Editing a nanobody against a Bro-N domain-containing protein

A methionine sits on a helix of the target, a Bro-N domain-containing protein from Microbacteriaceae, offering a flexible, greasy side chain at a site that also includes tryptophans, arginines and acidic residues.

Target sequence: MWPAWFPASCPPTDAVPASGVFYRLAANNPPVEEDFRSWMEEEMLGLRRRTWSVGRDCQASACSVFDDEAEVLRLREASGATRSRSVVSGDITGSGVMKHTPSGRNASHHSWWRPLNDTAWTRFA

Starting nanobody: QVQLQESGGGLVQAGGSLRLSCAVSGINADLGILYWYRQAPGKQRELVAIIGVLGSTTYADSAKGRFTISRDNTKNTVYLQMDNLKPEDTAVYYCNARNLFGSYWGQGTQVTVSS

Predicted complex (target, then binder):
Amino acid sequence: MWPAWFPASCPPTDAVPASGVFYRLAANNPPVEEDFRSWMEEEMLGLRRRTWSVGRDCQASACSVFDDEAEVLRLREASGATRSRSVVSGDITGSGVMKHTPSGRNASHHSWWRPLNDTAWTRFA
Amino acid sequence: QVQLQESGGGLVQAGGSLRLSCAVSGINADLGILYWYRQAPGKQRELVAIIGVLGSTTYADSAKGRFTISRDNTKNTVYLQMDNLKPEDTAVYYCNARNLFGSYWGQGTQVTVSS
Repeated sequence: MWPAWFPASCPPTDAVPASGVFYRLAANNPPVEEDFRSWMEEEMLGLRRRTWSVGRDCQASACSVFDDEAEVLRLREASGATRSRSVVSGDITGSGVMKHTPSGRNASHHSWWRPLNDTAWTRFA
Repeated sequence: QVQLQESGGGLVQAGGSLRLSCAVSGINADLGILYWYRQAPGKQRELVAIIGVLGSTTYADSAKGRFTISRDNTKNTVYLQMDNLKPEDTAVYYCNARNLFGSYWGQGTQVTVSS
């Protein structure tokens, strides 16, 4: 069951079942569910000004996670806004689908499409 | 429940202008992200413009420099100002809203640009 606001044809058909341990920045320690919002959710809630390329609504609907902790540590240090955040990790196995979506210096970036009422976020610490 | 109603379409000569409006009713506080799409006969529906909750805008290449999307949250309305219209802009134009509860479409308004 996917959130009602997912775009048509989202998640993509080439996404695979989510599995493995991933890293993410969280504003709260311990993390709360709002730490796992997608860019689409942040935009719809008016929480953050974000733009993405035309046709990228589906990727913007995913939660960004990384398979390399060093990459996340670098991201945390890149901006004053993120320096106080915690690096958290968790096993997303069995919750939704994922796809490796590297970009620029973010080689370990994955898109994680979280199902409606996902509880895998509670595994992050 | 949630209804989107487009208006402002019609027949216009090439080089002319039209302003489309889309009034949203039956929705609480947040309209979410607002979109304009168009569909010409025999073609797939294509994105024209996007406006975010905080006012950021994105345009398809075919619309840049000629079309302007805007929103008035006090009237729950999104607009598309279309200038320097060309025959290839002839299409049914649809508005779309996406919020946490789903995605909602209007019935469309016809724009016809004569040469």

Every structure and binding outcome here is computed, not measured.

That methionine is the target's M44, and the starting binder surrounds it with I33 in CDR1, V53 in CDR2 and L100 in CDR3. Binder Y35 and R98 both reach target D57, while binder L54 rests on the target loop running from G46 to R49. Each mutant is built from the best design so far, the incumbent, and compared with it.

1. Is R98→M a gain, a loss or neutral for binding? Prediction: a loss. In CDR3, the arginine forms a salt bridge with target D57, hydrogen-bonds to the backbone of target W5 and lies against W5 and P7. Methionine can make neither polar link, which probably matters, though the mutant has no reliable pose to inspect.

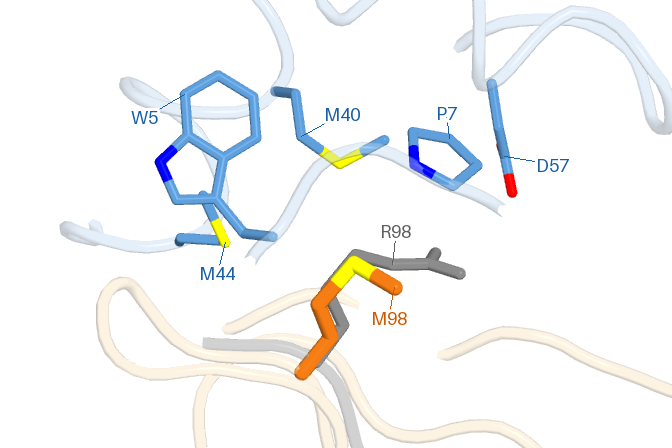
R98→M, with the old side chain in gray, the new in orange, and target W5, P7, M40, M44 and D57 in blue. These views use one predicted model apiece and draw its polar contacts as dashes; only those that persist from model to model count as bonds in the text.

2. Which way does N99→L move binding? Prediction: downward. This CDR3 asparagine only grazes target W5 and M44. With leucine, the binder cannot be placed with confidence, and such faint original contacts do not explain why.

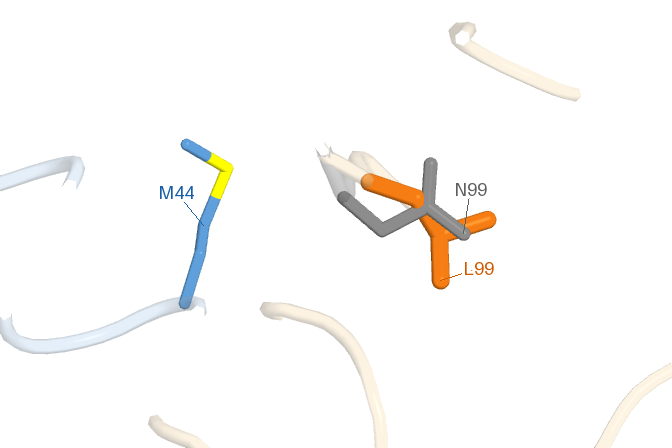
N99→L beside target M44.

3. What does L54→I do to affinity? Prediction: it lowers it. The CDR2 leucine lies against target G46, R48 and R49. Isoleucine branches closer to the backbone and may fit that loop less comfortably, but its placement is too uncertain to tell.

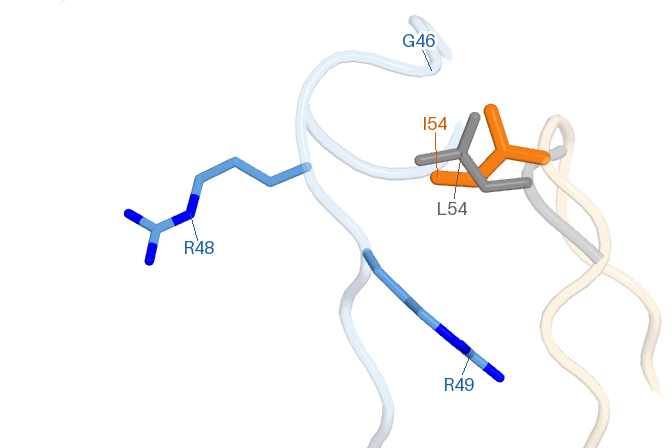
L54→I with target G46, R48 and R49.

4. Does G32→S weaken or strengthen the association? Prediction: it weakens it. This CDR1 glycine just brushes target M44, and no dependable complex emerges with serine. The position may need glycine's small size or backbone freedom.

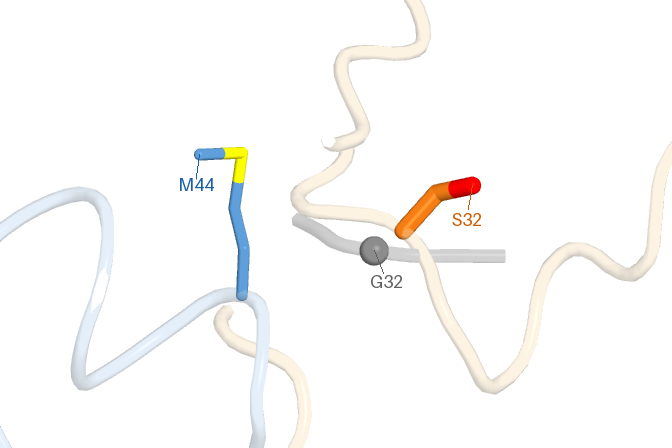
G32→S near target M44.

5. Does I33→Y count as a gain, a loss or neutral for binding? Prediction: a loss. The isoleucine nestles among target E43, M44 and W52. Tyrosine's large ring and hydroxyl may be hard to accommodate there, although the mutant's geometry remains unresolved.

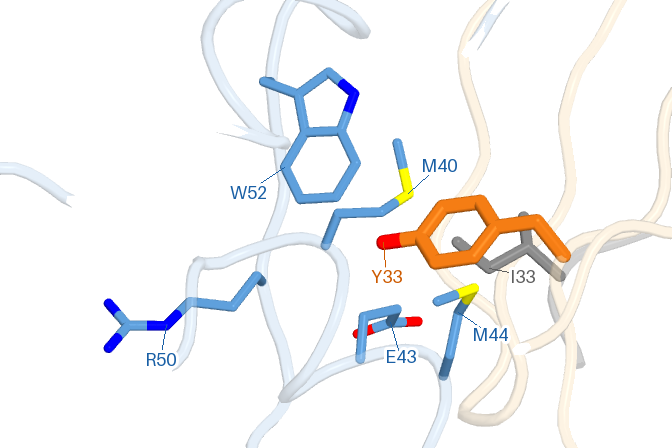
I33→Y among target M40, E43, M44, R50 and W52.

6. In which direction does Y59→V shift binding? Prediction: sharply upward. Both side chains at this CDR2 position only skim target V54. The new contacts lie elsewhere: binder L47 meets target D57, binder I50 meets target V54, and binder V53 presses on target E43. Replacing the bulky ring may let the binder settle closer. This mutant becomes the incumbent.

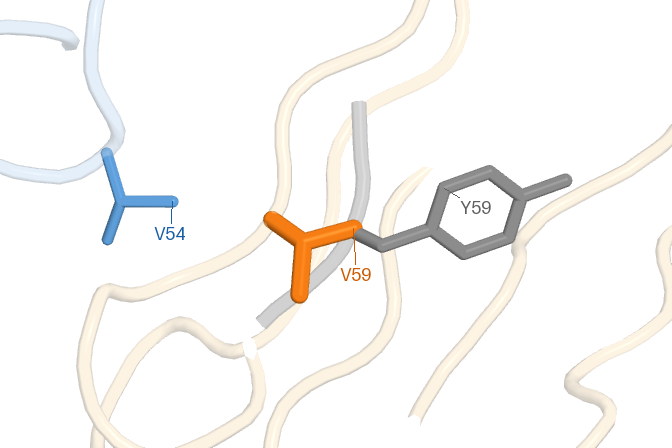
Y59→V next to target V54.

7. How does V59→T affect affinity? Prediction: it leaves it about unchanged. Threonine resembles valine in shape and makes the same glancing contact with target V54. Compactness seems to count for more than polarity here. The incumbent keeps V59.

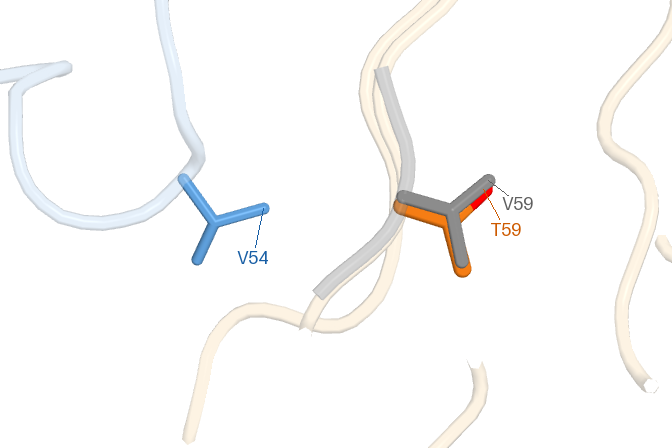
V59→T next to target V54.

8. Is the association weaker or stronger with N99→F? Prediction: weaker. Phenylalanine, like the asparagine, scarcely reaches target W5 and M44, so the ring buys no real packing. The contacts leave the loss unexplained, but with leucine also faring worse, CDR3 may need a small polar residue here to hold its shape.

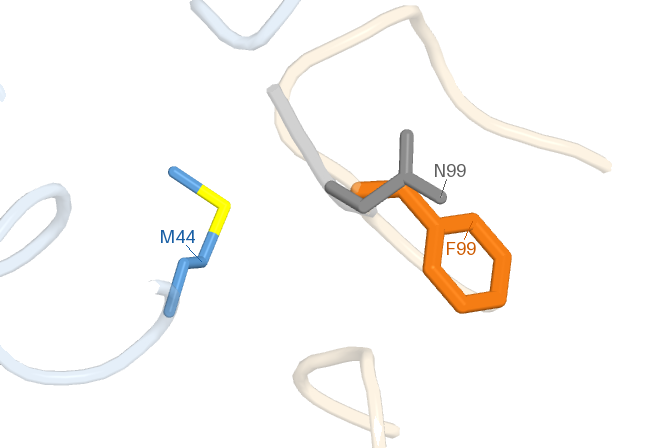
N99→F beside target M44.

9. Gain, loss or neutral: how does I33→L rate for binding? Prediction: roughly neutral. Leucine keeps the contacts with target E43, M44 and W52 and adds M40. However, binder I50 loses its packing against target V54, and binder L54 loses a backbone hydrogen bond to target E43. These changes plausibly cancel, and I33 stays.

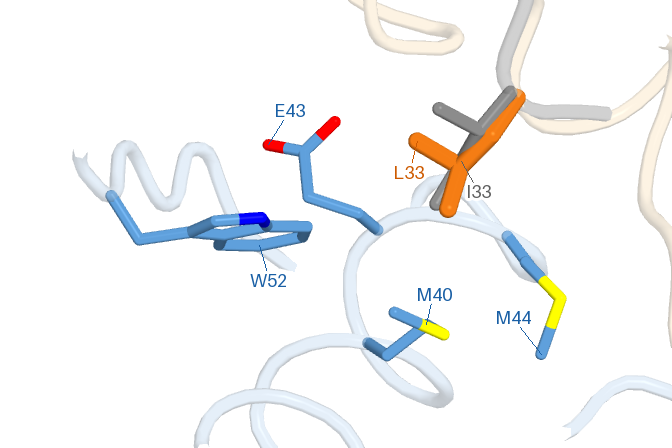
I33→L among target M40, E43, M44 and W52.

10. Where does I50→G send binding? Prediction: steeply downward. This CDR2 isoleucine sits against target W52 and V54, whereas glycine hardly reaches W52. Binder L47 also comes off target D57, and target E43 loses both its packing with binder V53 and its backbone hydrogen bond with binder L54. The isoleucine's bulk appears to support the surrounding interface.

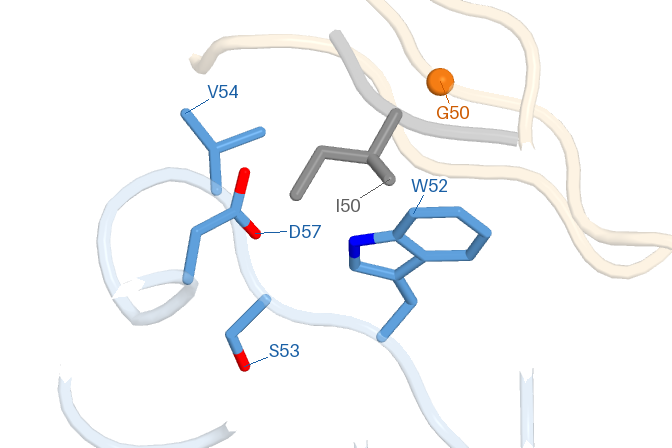
I50→G with target W52, S53, V54 and D57.

11. What happens to affinity with L100→I? Prediction: it rises. The CDR3 leucine touches target W5, M44 and L45, while isoleucine keeps only the helical pair, M44 and L45. No added contact explains the improvement, though the different branching may suit that nonpolar patch better. The incumbent now carries V59 and I100.

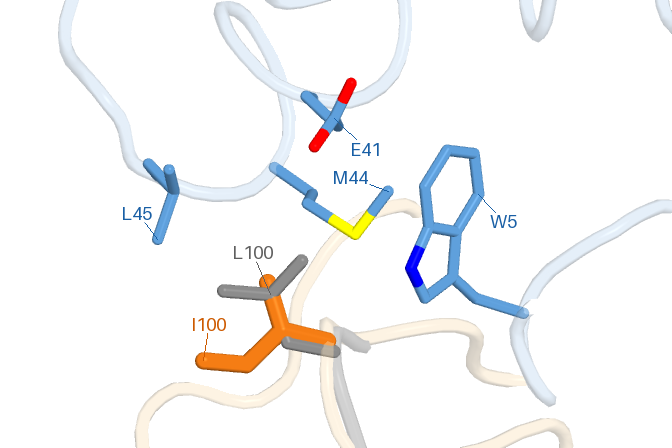
L100→I with target W5, E41, M44 and L45.

12. Does L54→F loosen or tighten the association? Prediction: it tightens it greatly. Phenylalanine retains the backbone hydrogen bonds to target E43 and R49 and the packing against G46, R48 and R49, and it also leans on E43. Binder S56 trades packing for a hydrogen bond with target R49, while binder V53 leaves target G46. A broad, flat ring probably covers this loop better. F54 joins the incumbent.

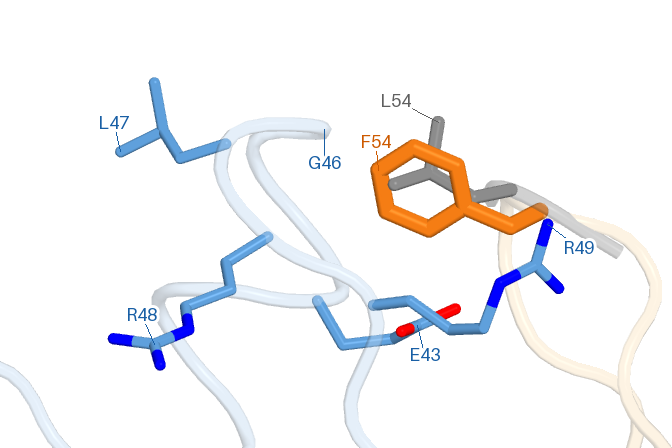
L54→F against target E43 and the G46 to R49 loop.

13. For binding, is F54→E a gain, a loss or neutral? Prediction: a loss. Glutamate forms a salt bridge with target R49 but gives up this position's packing and backbone hydrogen bonds. Binder V53 also stops pressing on target E43, and binder S56 loses its bond to target R49. An attractive charge pair apparently cannot replace a close fit.

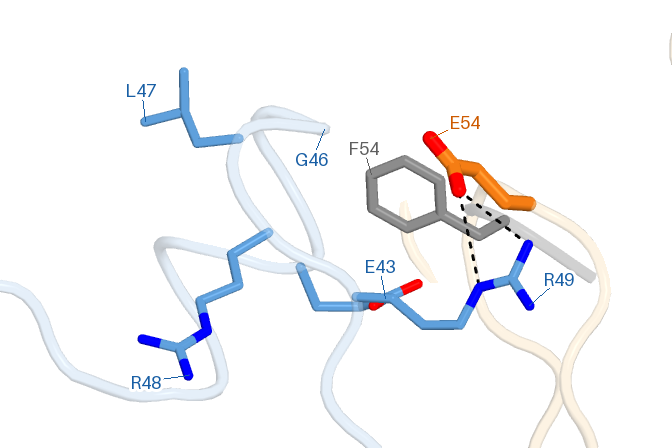
F54→E with target E43, G46, L47, R48 and R49.

14. Which way does binding go with F54→M? Prediction: downward. Methionine preserves the backbone hydrogen bonds and the contacts with target G46, R48 and R49, and binder I50 gains packing against target W52. Like leucine, though, it lacks the ring's packing against target E43, suggesting that shape matters beyond simple greasiness.

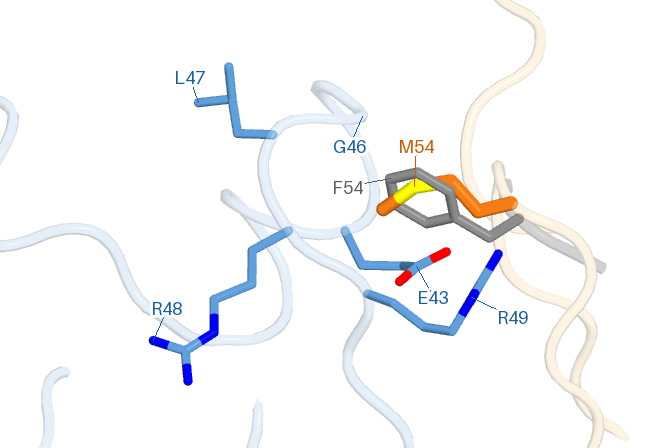
F54→M alongside target E43 and the G46 to R49 loop.

15. What does F101→L do to affinity? Prediction: it leaves it much the same. Either side chain at this CDR3 position merely grazes target A4, so removing the ring probably sacrifices little. The incumbent keeps F101.

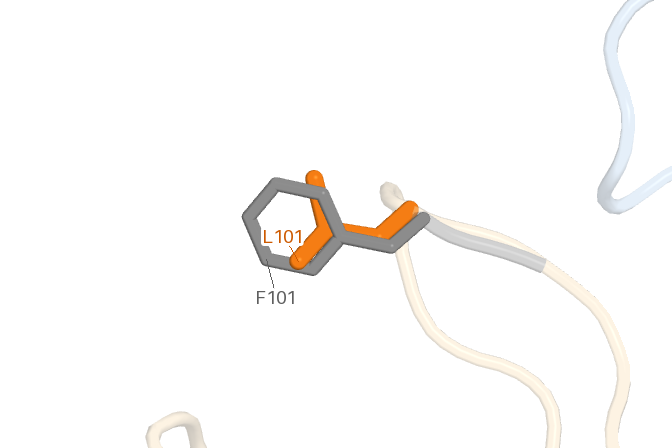
F101→L, with no target residue close enough to draw.

16. Does F101→W weaken or strengthen the association? Prediction: neither, to any clear degree. The larger ring still makes only marginal contact with target A4. With smaller and larger replacements both tolerated, this position looks peripheral, and F101 again stays.

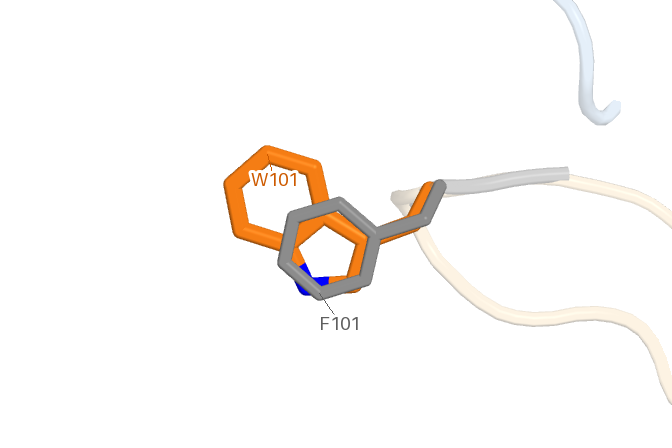
F101→W, with no target residue near enough to appear.

17. Should R98→Y be labelled a gain, a loss or neutral for binding? Prediction: a large loss. In the incumbent, the arginine pairs with target D57, bonds to the backbone of target W5 and lies against W5, P7 and M44. The tyrosine mutant yields no trustworthy pose. As with methionine, losing arginine's positive charge and hydrogen-bonding tip is the likely cause.

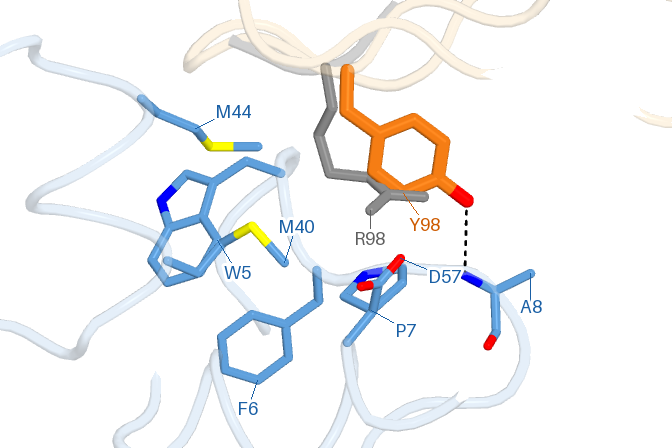
R98→Y with target W5 through A8, M40, M44 and D57.

The best design overall carries Y59→V, L100→I and L54→F. It is predicted to bind far better than the starting nanobody, and its interface is modelled with confidence.

Final sequence: QVQLQESGGGLVQAGGSLRLSCAVSGINADLGILYWYRQAPGKQRELVAIIGVFGSTTVADSAKGRFTISRDNTKNTVYLQMDNLKPEDTAVYYCNARNIFGSYWGQGTQVTVSS

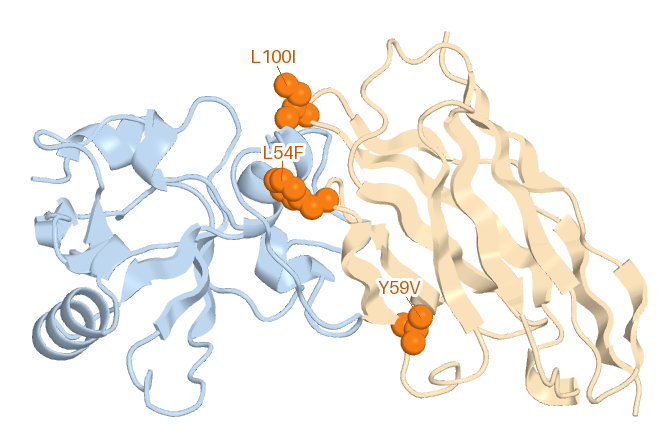
The final complex, with the target in pale blue, the binder in pale orange and the side chains that differ from the start as orange spheres.

So what does this target want? The predictions favor close nonpolar packing combined with a few polar links. Binder position 98 calls for arginine, which bridges target D57 and the W5 backbone. Around target M44, medium-sized aliphatic side chains do best: isoleucine or leucine at binder 33, and isoleucine over leucine at 100. Binder 54 favors phenylalanine, spanning target E43 and the adjoining loop, while binder 50 benefits from isoleucine's bulk against target V54. At binder 59, a compact valine or threonine is preferred to tyrosine, seemingly for its effect on neighboring contacts.

The final model also has hydrogen bonds from binder Y35, V53, S56 and T58 to target D57, E43, R49 and W52, respectively, though none of these binder positions is tested by an edit. Binder 101 tolerates both nonpolar replacements tried.

The predictions argue against removing the binder's charge at 98, stripping the side chain from 50, or trading the ring at 54 for a salt bridge or a nonaromatic chain. They also discourage enlarging the binder near target M44 with serine at 32, tyrosine at 33, or leucine or phenylalanine at 99.